# Shaping a minibinder against a Tistrella NTF2-family protein

Our target is a nuclear transport factor 2 family protein from Tistrella: MMPIWRISTRSAGCLWNIQGGFWTDPPTGIRKPRPLTLKKGRHMSAERNKRVVQDFCDLFGRPAIDEALGMMTGDATWWINGKPHLFAGSGTRTKAEMAVIWPGLYALLDGGLQMNVLDMIAEGDRVAAEIRSHAVTRTGQVYENDYHMLFTLRDGRIARVKEYTDLMHAAEIFG

We begin with this 72-residue minibinder: MSRREREHEELIRQAREFISEMKFAHRMILKHGADPEIIRAYIRRLRKTFERLFGDDPEAMRLFEEALEEMR

Modelled complex:
């Protein structure tokens, strides 16, 4: 019949599901700290989300871009700062568009795009990462950039990326 | 417009986006590494992906083949 653009959104089997059900409110008049289970669950989610982002970034350097795509939700988007009329790489791409552009980008490189995570902050379903990249093109040019990336996760997979980077250097190498 | 027509229009829009990105990446490859073997491998990979996603839609396949001819 028809190919389905939608990629299966079956969540990775995460044993740690932070559904409400352990929380009981204290009597009125005195505020109690939240139950350890709920607080612990939020901490475990943040640490789990950091691991997902770290693993995701590491795949670009191997490179293992098909595995990286597999860590994203079917409806995932990736936005790069800037104006598309000034730098064609800027703007929002769907997972399907990433599946096209990433292999093309890697065809230009001698090896992968090393994504060195320098720092991460996580809260709720979001991870903010400071990243420095390194790659060498097949013509010997060096691409070294700095990034701030804001990841939004859903069910242990990346649903949205907002990438902020030096567009002048990106345009010099890939423009 | 029927649901089937909306779904078809959306599929064709997605196919055109795929093709647009392919043309962009192809220009990058030509600019930075015009080894014909690398270009052929890239096109072969994209054909496989496109067929998996859109291969049952004749209009999408026609658009894809037209784009490949334009890129030759």
């Amino acid at each position: 019949m028809m190919p389905i653009w939608r990629i299966s959104t079956r969540s990775a089997g995460c044993l740690w599901n932070i559904q409400g059900g352990f929380w009981t409110d204290p009597p009125t008049g005195i505020r109690k700290p939240r139950p350890l289970t709920l607080k612990k669950g939020r901490h475990m989610s943040a640490e789990r989300n950091k691991r997902v982002v770290q693993d995701f970034c590491d795949l670009f350097g191997r490179p293992a871009i098909d595995e990286a795509l597999g860590m994203m939700t079917g409806d995932a988007t990736w936005w790069i700062n800037g104006k598309p009329h000034l730098f064609a790489g800027s703007g929002t791409r769907t997972k399907a568009e990433m599946a096209v552009i990433w292999p093309g980008l890697y065809a230009l490189l001698d090896g992968g795009l090393q994504m060195n995570v320098l720092d991460m902050i996580a809260e709720g379903d979001r991870v903010a990462a400071e990243i420095r990249s390194h790659a060498v093109t097949r013509t010997g040019q060096v691409y070294e950039n700095d990034y701030h990336m804001l990841f939004t996760l859903r069910d242990g997979r990346i649903a949205r990326v907002k990438e902020y980077t030096d567009l002048m250097h990106a345009a010099e190498i890939f423009g | 417009m029927s649901r089937r027509e909306r779904e078809h229009e959306e599929l064709i829009r997605q196919a055109r986006e795929f093709i647009s990105e392919m043309k962009f990446a192809h220009r990058m490859i030509l600019k930075h590494g015009a080894d014909p073997e690398i270009i052929r491998a890239y096109i072969r990979r994209l054909r496989k992906t496109f067929e998996r996603l859109f291969g049952d839609d004749p209009e999408a396949m026609r658009l894809f083949e037209e784009a490949l001819e334009e890129m030759r």

The site centres on the target's helical stretch from A96 to L108. Around it lie I65 and D66, the strand residues R93 and T94, the loop residues A88 and R138, and the chain's end, E172 to G175.

Every structure and every shift in binding you will meet here comes from computation, not experiment. Each variant is built on the best design so far, the baseline, and compared with it. Mutations are always in the binder, and the residues they touch are the target's.

## The target's C-terminus and D66

We start with H32K in binder helix 1. The starting design has no reliable pose, so we cannot say what H32 touches. The variant outperforms it in silico and becomes the baseline. K32 rests against the target's L108 and F174 and hydrogen-bonds to the backbone of I173 and G175. A long, positive side chain probably suits the exposed carbonyls where a helix ends.

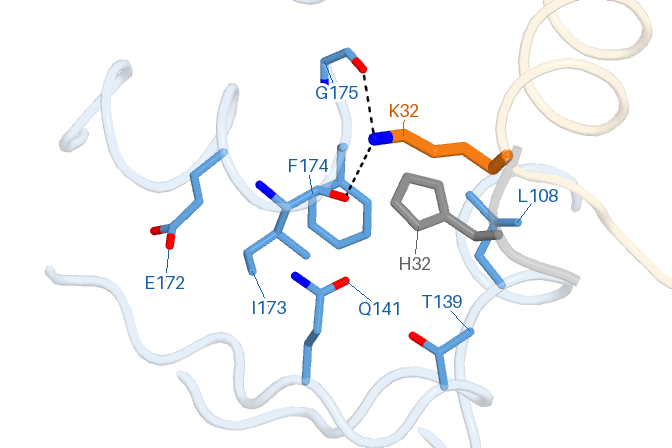
H32K near target L108 and E172 to G175, with the old side chain gray, the new one orange and target residues blue. Only one of the repeated predictions is pictured each time, with dashes for its possible hydrogen bonds; the text goes by what most predictions agree on, which may be fewer bonds.

In helix 2, R45V replaces an arginine that forms a salt bridge with target D66 and lies against P103. This variant underperforms badly in silico and is dropped. No dependable pose emerges, plausibly because valine has neither the reach nor the charge to hold D66.

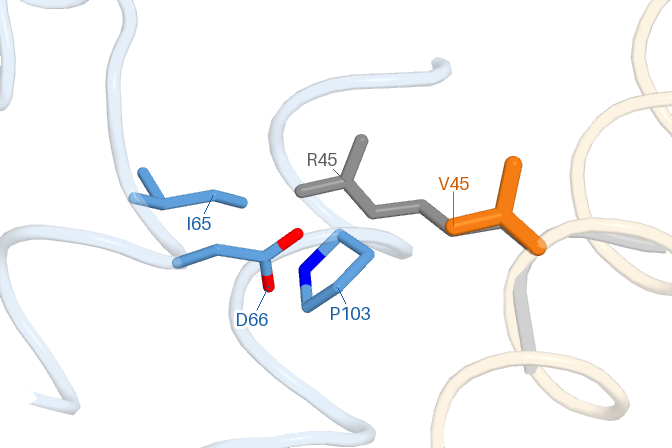
R45V laid onto the earlier pose, with target I65, D66 and P103.

## The middle of helix 1

Binder E21 touches target R93, E97, V100 and I101, pairing with the positive R93 but sitting close to the negative E97. We try E21M. In silico it matches the baseline, so E21 stays. The pose shifts, and methionine retains the contacts with E97, V100 and I101. Losing a salt bridge and relieving a repulsion may roughly cancel.

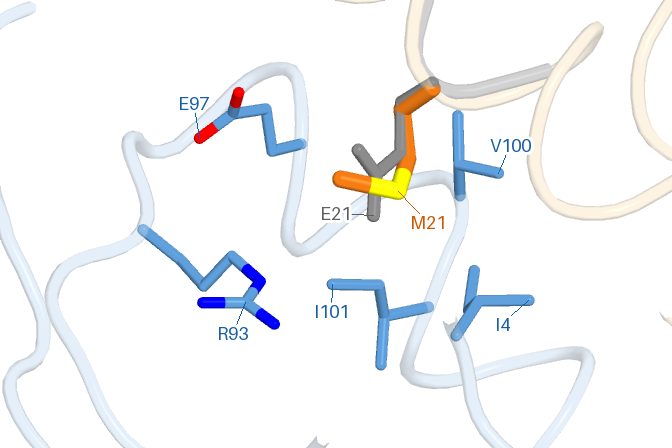
E21M with target R93, E97, V100 and I101, the old binder laid onto the new pose.

Now E21L comes with F24M, which replaces a ring lying against target A88 and I101. The computed result is again a draw, and neither mutation is kept. In a shifted pose, L21 touches E97, V100 and I101, while M24 only grazes A88. Position 21 seems content with a side chain that covers this patch, charged or not.

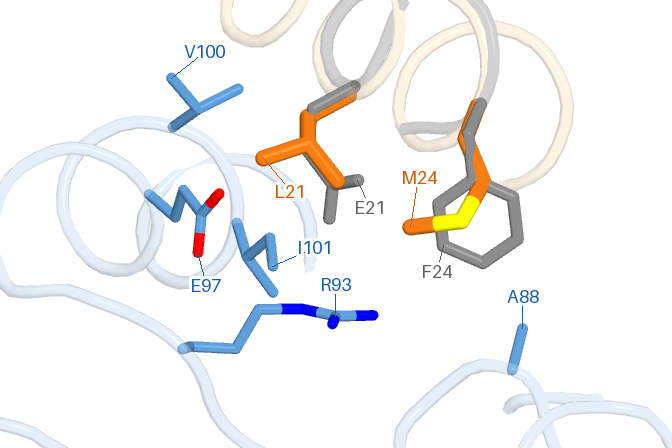
E21L and F24M with target A88, R93, E97, V100 and I101, the old binder laid onto the new pose.

## Helix 2 and the end of helix 1

R45K revisits the arginine that meets target D66 and P103. It performs on a par with the baseline in silico, and we retain arginine. Although the pose shifts, lysine preserves both the salt bridge and the P103 contact. Set beside valine, this suggests that length and positive charge are what count.

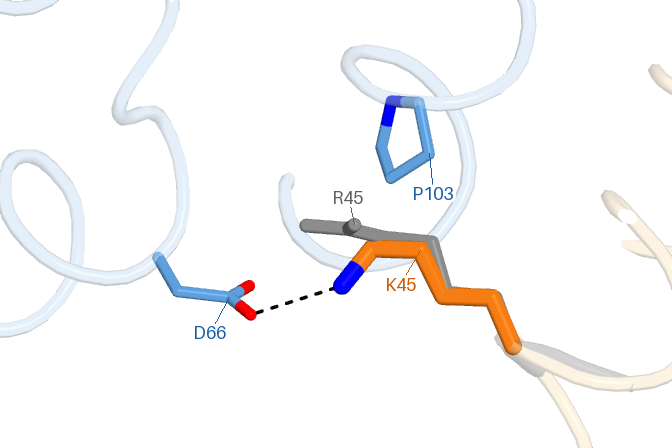
R45K with target D66 and P103, the old binder laid onto the new pose.

I38E changes a helix 2 isoleucine that leans on target R138. In silico the variant underperforms, and we set it aside. You might expect a new salt bridge, but no convincing pose forms. Perhaps isoleucine's nonpolar contact is worth more than an opposite charge.

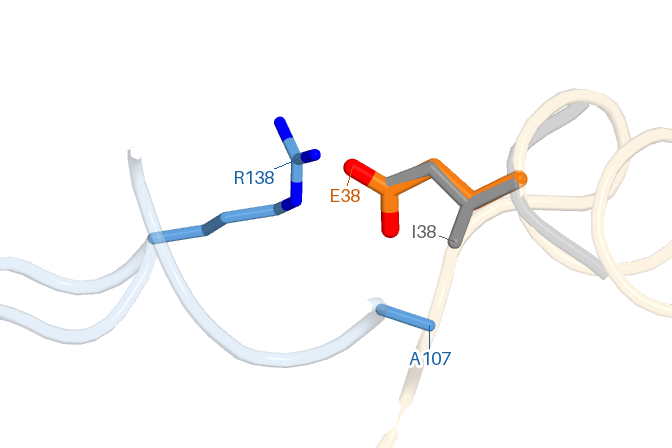
I38E laid onto the earlier pose, with target A107 and R138.

Next we combine K32R and Y42F. K32 touches target L108, F174 and the terminal backbone, while Y42 lies on P103 and G104 and hydrogen-bonds to the backbone of V100. The pair outperforms the baseline in silico by a wide margin, and both carry forward. R32 still touches L108 and now bonds to the backbone of A171, E172, I173 and G175. F42 keeps P103 and G104 without the hydrogen bond, and binder M28 gains contact with I101 and G104. Arginine's several donors may cap the target helix more fully, but we cannot divide the credit between the mutations.

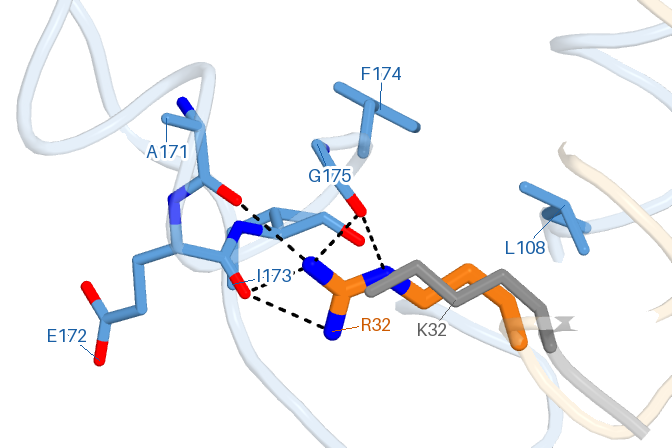
K32R with target L108 and A171 to G175.

R32N puts a short, neutral amide in place of that arginine and its backbone bonds. The variant falls far below the baseline in silico and is discarded. The pose shifts, and N32 touches only L108, apparently too short to reach the carbonyls.

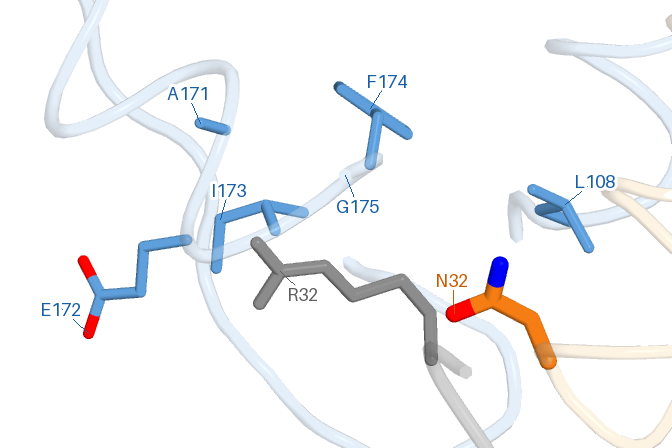
R32N with target L108 and A171 to G175.

K31L and R45F arrive together. K31 touches target G175, and R45 meets I65, P103 and D66. This variant underperforms heavily in silico, so the baseline stands. The binder adopts a different pose, with L31 making no lasting contact and F45 lying against P63, I65, P103, Y106 and A107. Losing the D66 salt bridge is a likely cost, as with valine, though K31L may also contribute.

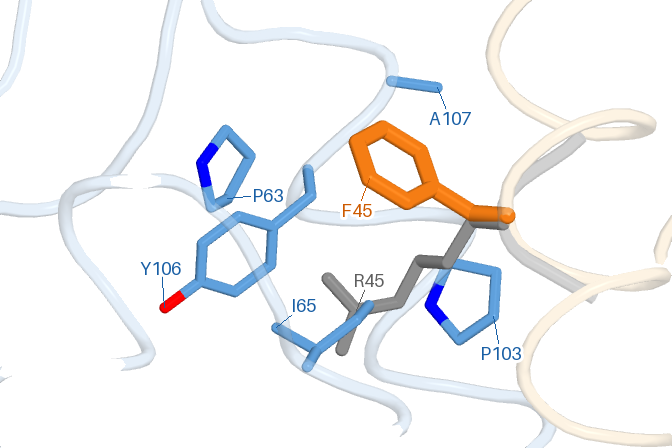
R45F with target P63, I65, P103, Y106 and A107, the old binder laid onto the new pose.

## Along both helices

Binder L53, in helix 2, touches target I4. We make L53Y. In silico it underperforms by a long way and is rejected. The tyrosine contacts I4, I7, F22 and W23 in a shifted pose. Those added contacts do not explain the loss, although a bulky ring may disturb how the binder sits.

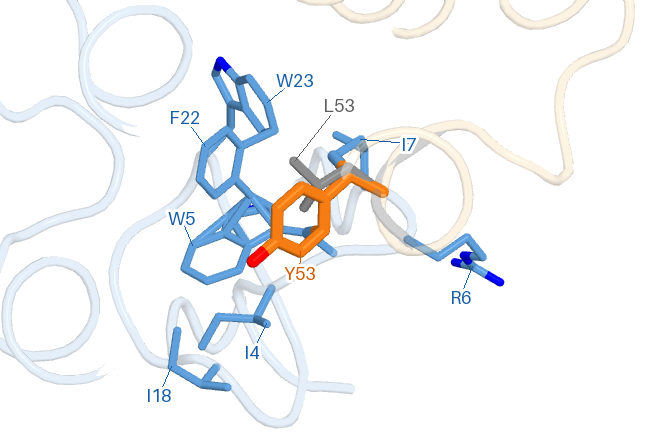
L53Y with target I4, I7, F22 and W23, the old binder laid onto the new pose.

E17N and L46K change one residue in each helix. E17 just brushes target T94 and E97, while L46 rests on V100. The pair strongly underperforms in silico, and neither is kept. No trustworthy pose remains. A charge against the nonpolar V100 could be costly, but either mutation might be responsible.

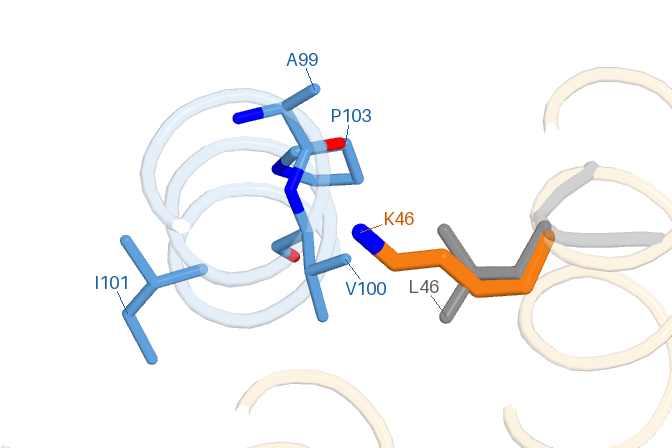
L46K laid onto the earlier pose, with target A99, V100, I101 and P103.

With R32D, aspartate replaces the arginine that touches target L108 and bonds to the terminal backbone. The variant drastically underperforms in silico, and arginine stays. There is no settled pose. Aspartate is short, cannot normally donate hydrogen bonds from its side chain, and is probably repelled by the negative end of the target helix.

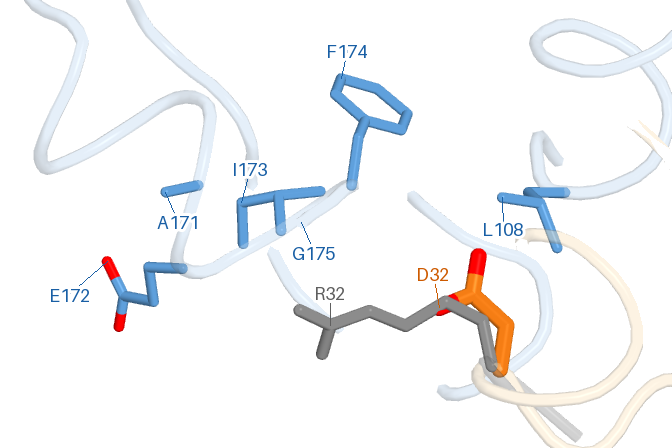
R32D laid onto the earlier pose, with target L108 and A171 to G175.

## The target helix from A96 to L108

A25V enlarges a helix 1 alanine that scarcely reaches target V100, I101 and G104. It outperforms the baseline in silico and takes its place. Valine sits against all three, likely filling the space left by glycine's missing side chain. The gain comes even though binder F24 loses contact with I101, and binder M28 with I101 and G104.

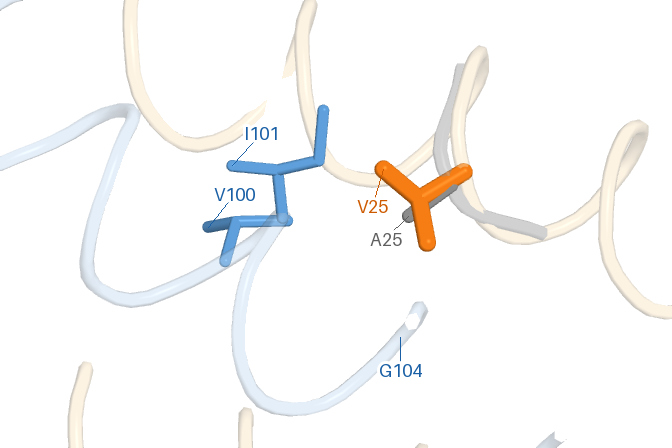
A25V with target V100, I101 and G104.

In this baseline L53 touches target W5, and we try L53M. The variant outperforms it in silico, giving us a new baseline. M53 lies against A96, while binder L46 gains contact with P103 and binder E17 with T94. A slim, flexible chain may settle here more easily than branched leucine or bulky tyrosine.

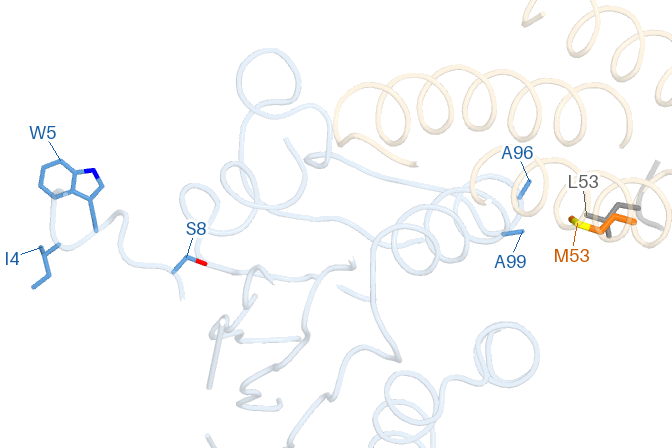
L53M with target I4, W5, A96 and A99.

M28F swaps a helix 1 methionine resting on target L105 for an aromatic ring. This one underperforms in silico and is not adopted. F28 touches L108 instead, and farther along the helix, binder E17 loses contact with T94 and E97, and binder E21 with R93. The rigid ring may unsettle the helix's fit.

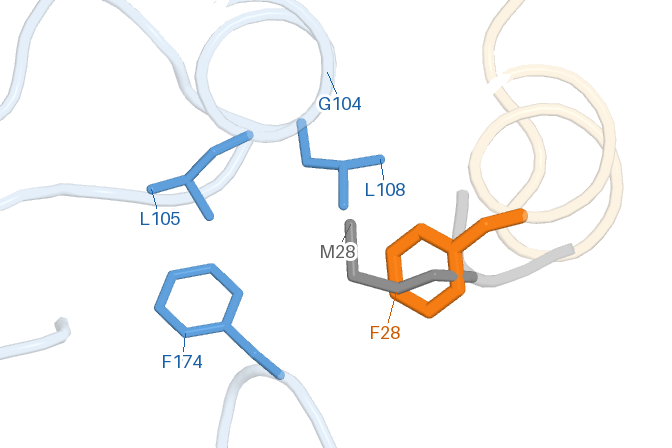
M28F with target G104, L105, L108 and F174.

E17I replaces a glutamate that now hydrogen-bonds to target T94 and touches both T94 and E97. The variant underperforms severely in silico, so E17 remains. In a shifted pose, isoleucine touches only E97, and binder residues 21, 24 and 25 each lose a contact. The T94 hydrogen bond may help hold helix 1 in place.

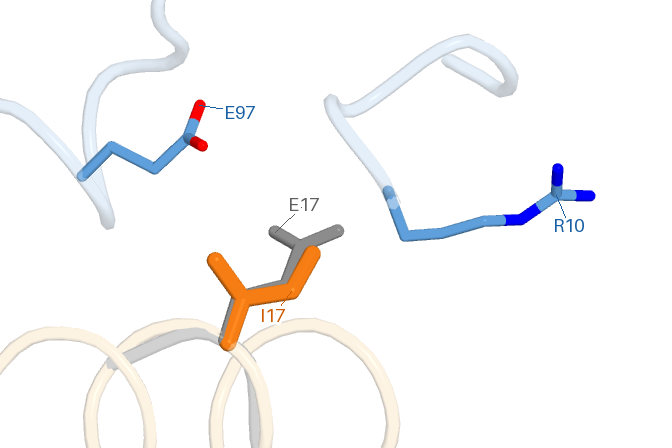
E17I with target R10 and E97, the old binder laid onto the new pose.

## What this target wants

The best design carries A25V, H32R, Y42F and L53M. It far outperforms the start in silico and has a confidently predicted interface.

Its sequence is: MSRREREHEELIRQAREFISEMKFVHRMILKRGADPEIIRAFIRRLRKTFERMFGDDPEAMRLFEEALEEMR

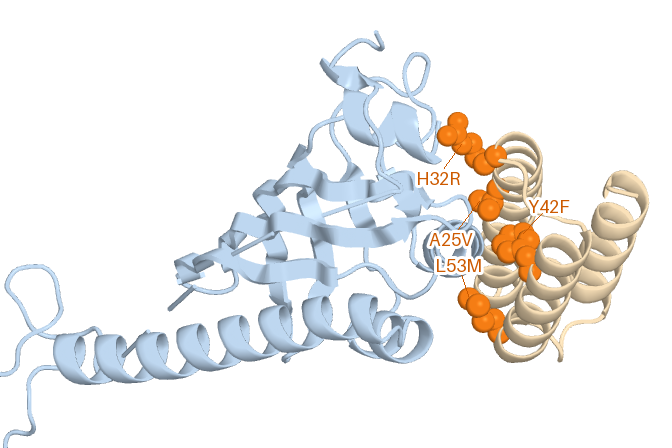
The final complex, with the target pale blue, the binder pale orange and side chains that differ from the start as orange spheres.

The predictions favor a nonpolar centre over the target's A96 to L108, supplied by binder F18, V25, M28, I29, I38, F42, L46 and M53. Fit appears to matter more than bulk: valine is preferred to alanine at 25, and methionine to the aromatic rings tried at 28 and 53.

Around that centre, they favor polar anchors on the binder. Position 32 wants a long, positive hydrogen-bond donor for the target's terminal backbone, with arginine in the best design. Position 45 wants arginine or lysine for target D66, and position 17 does best with glutamate near target T94. Position 21 is more forgiving.

The models argue against short or acidic residues at 32, nonpolar replacements at 17 or 45, glutamate at 38 and, less certainly, lysine at 46.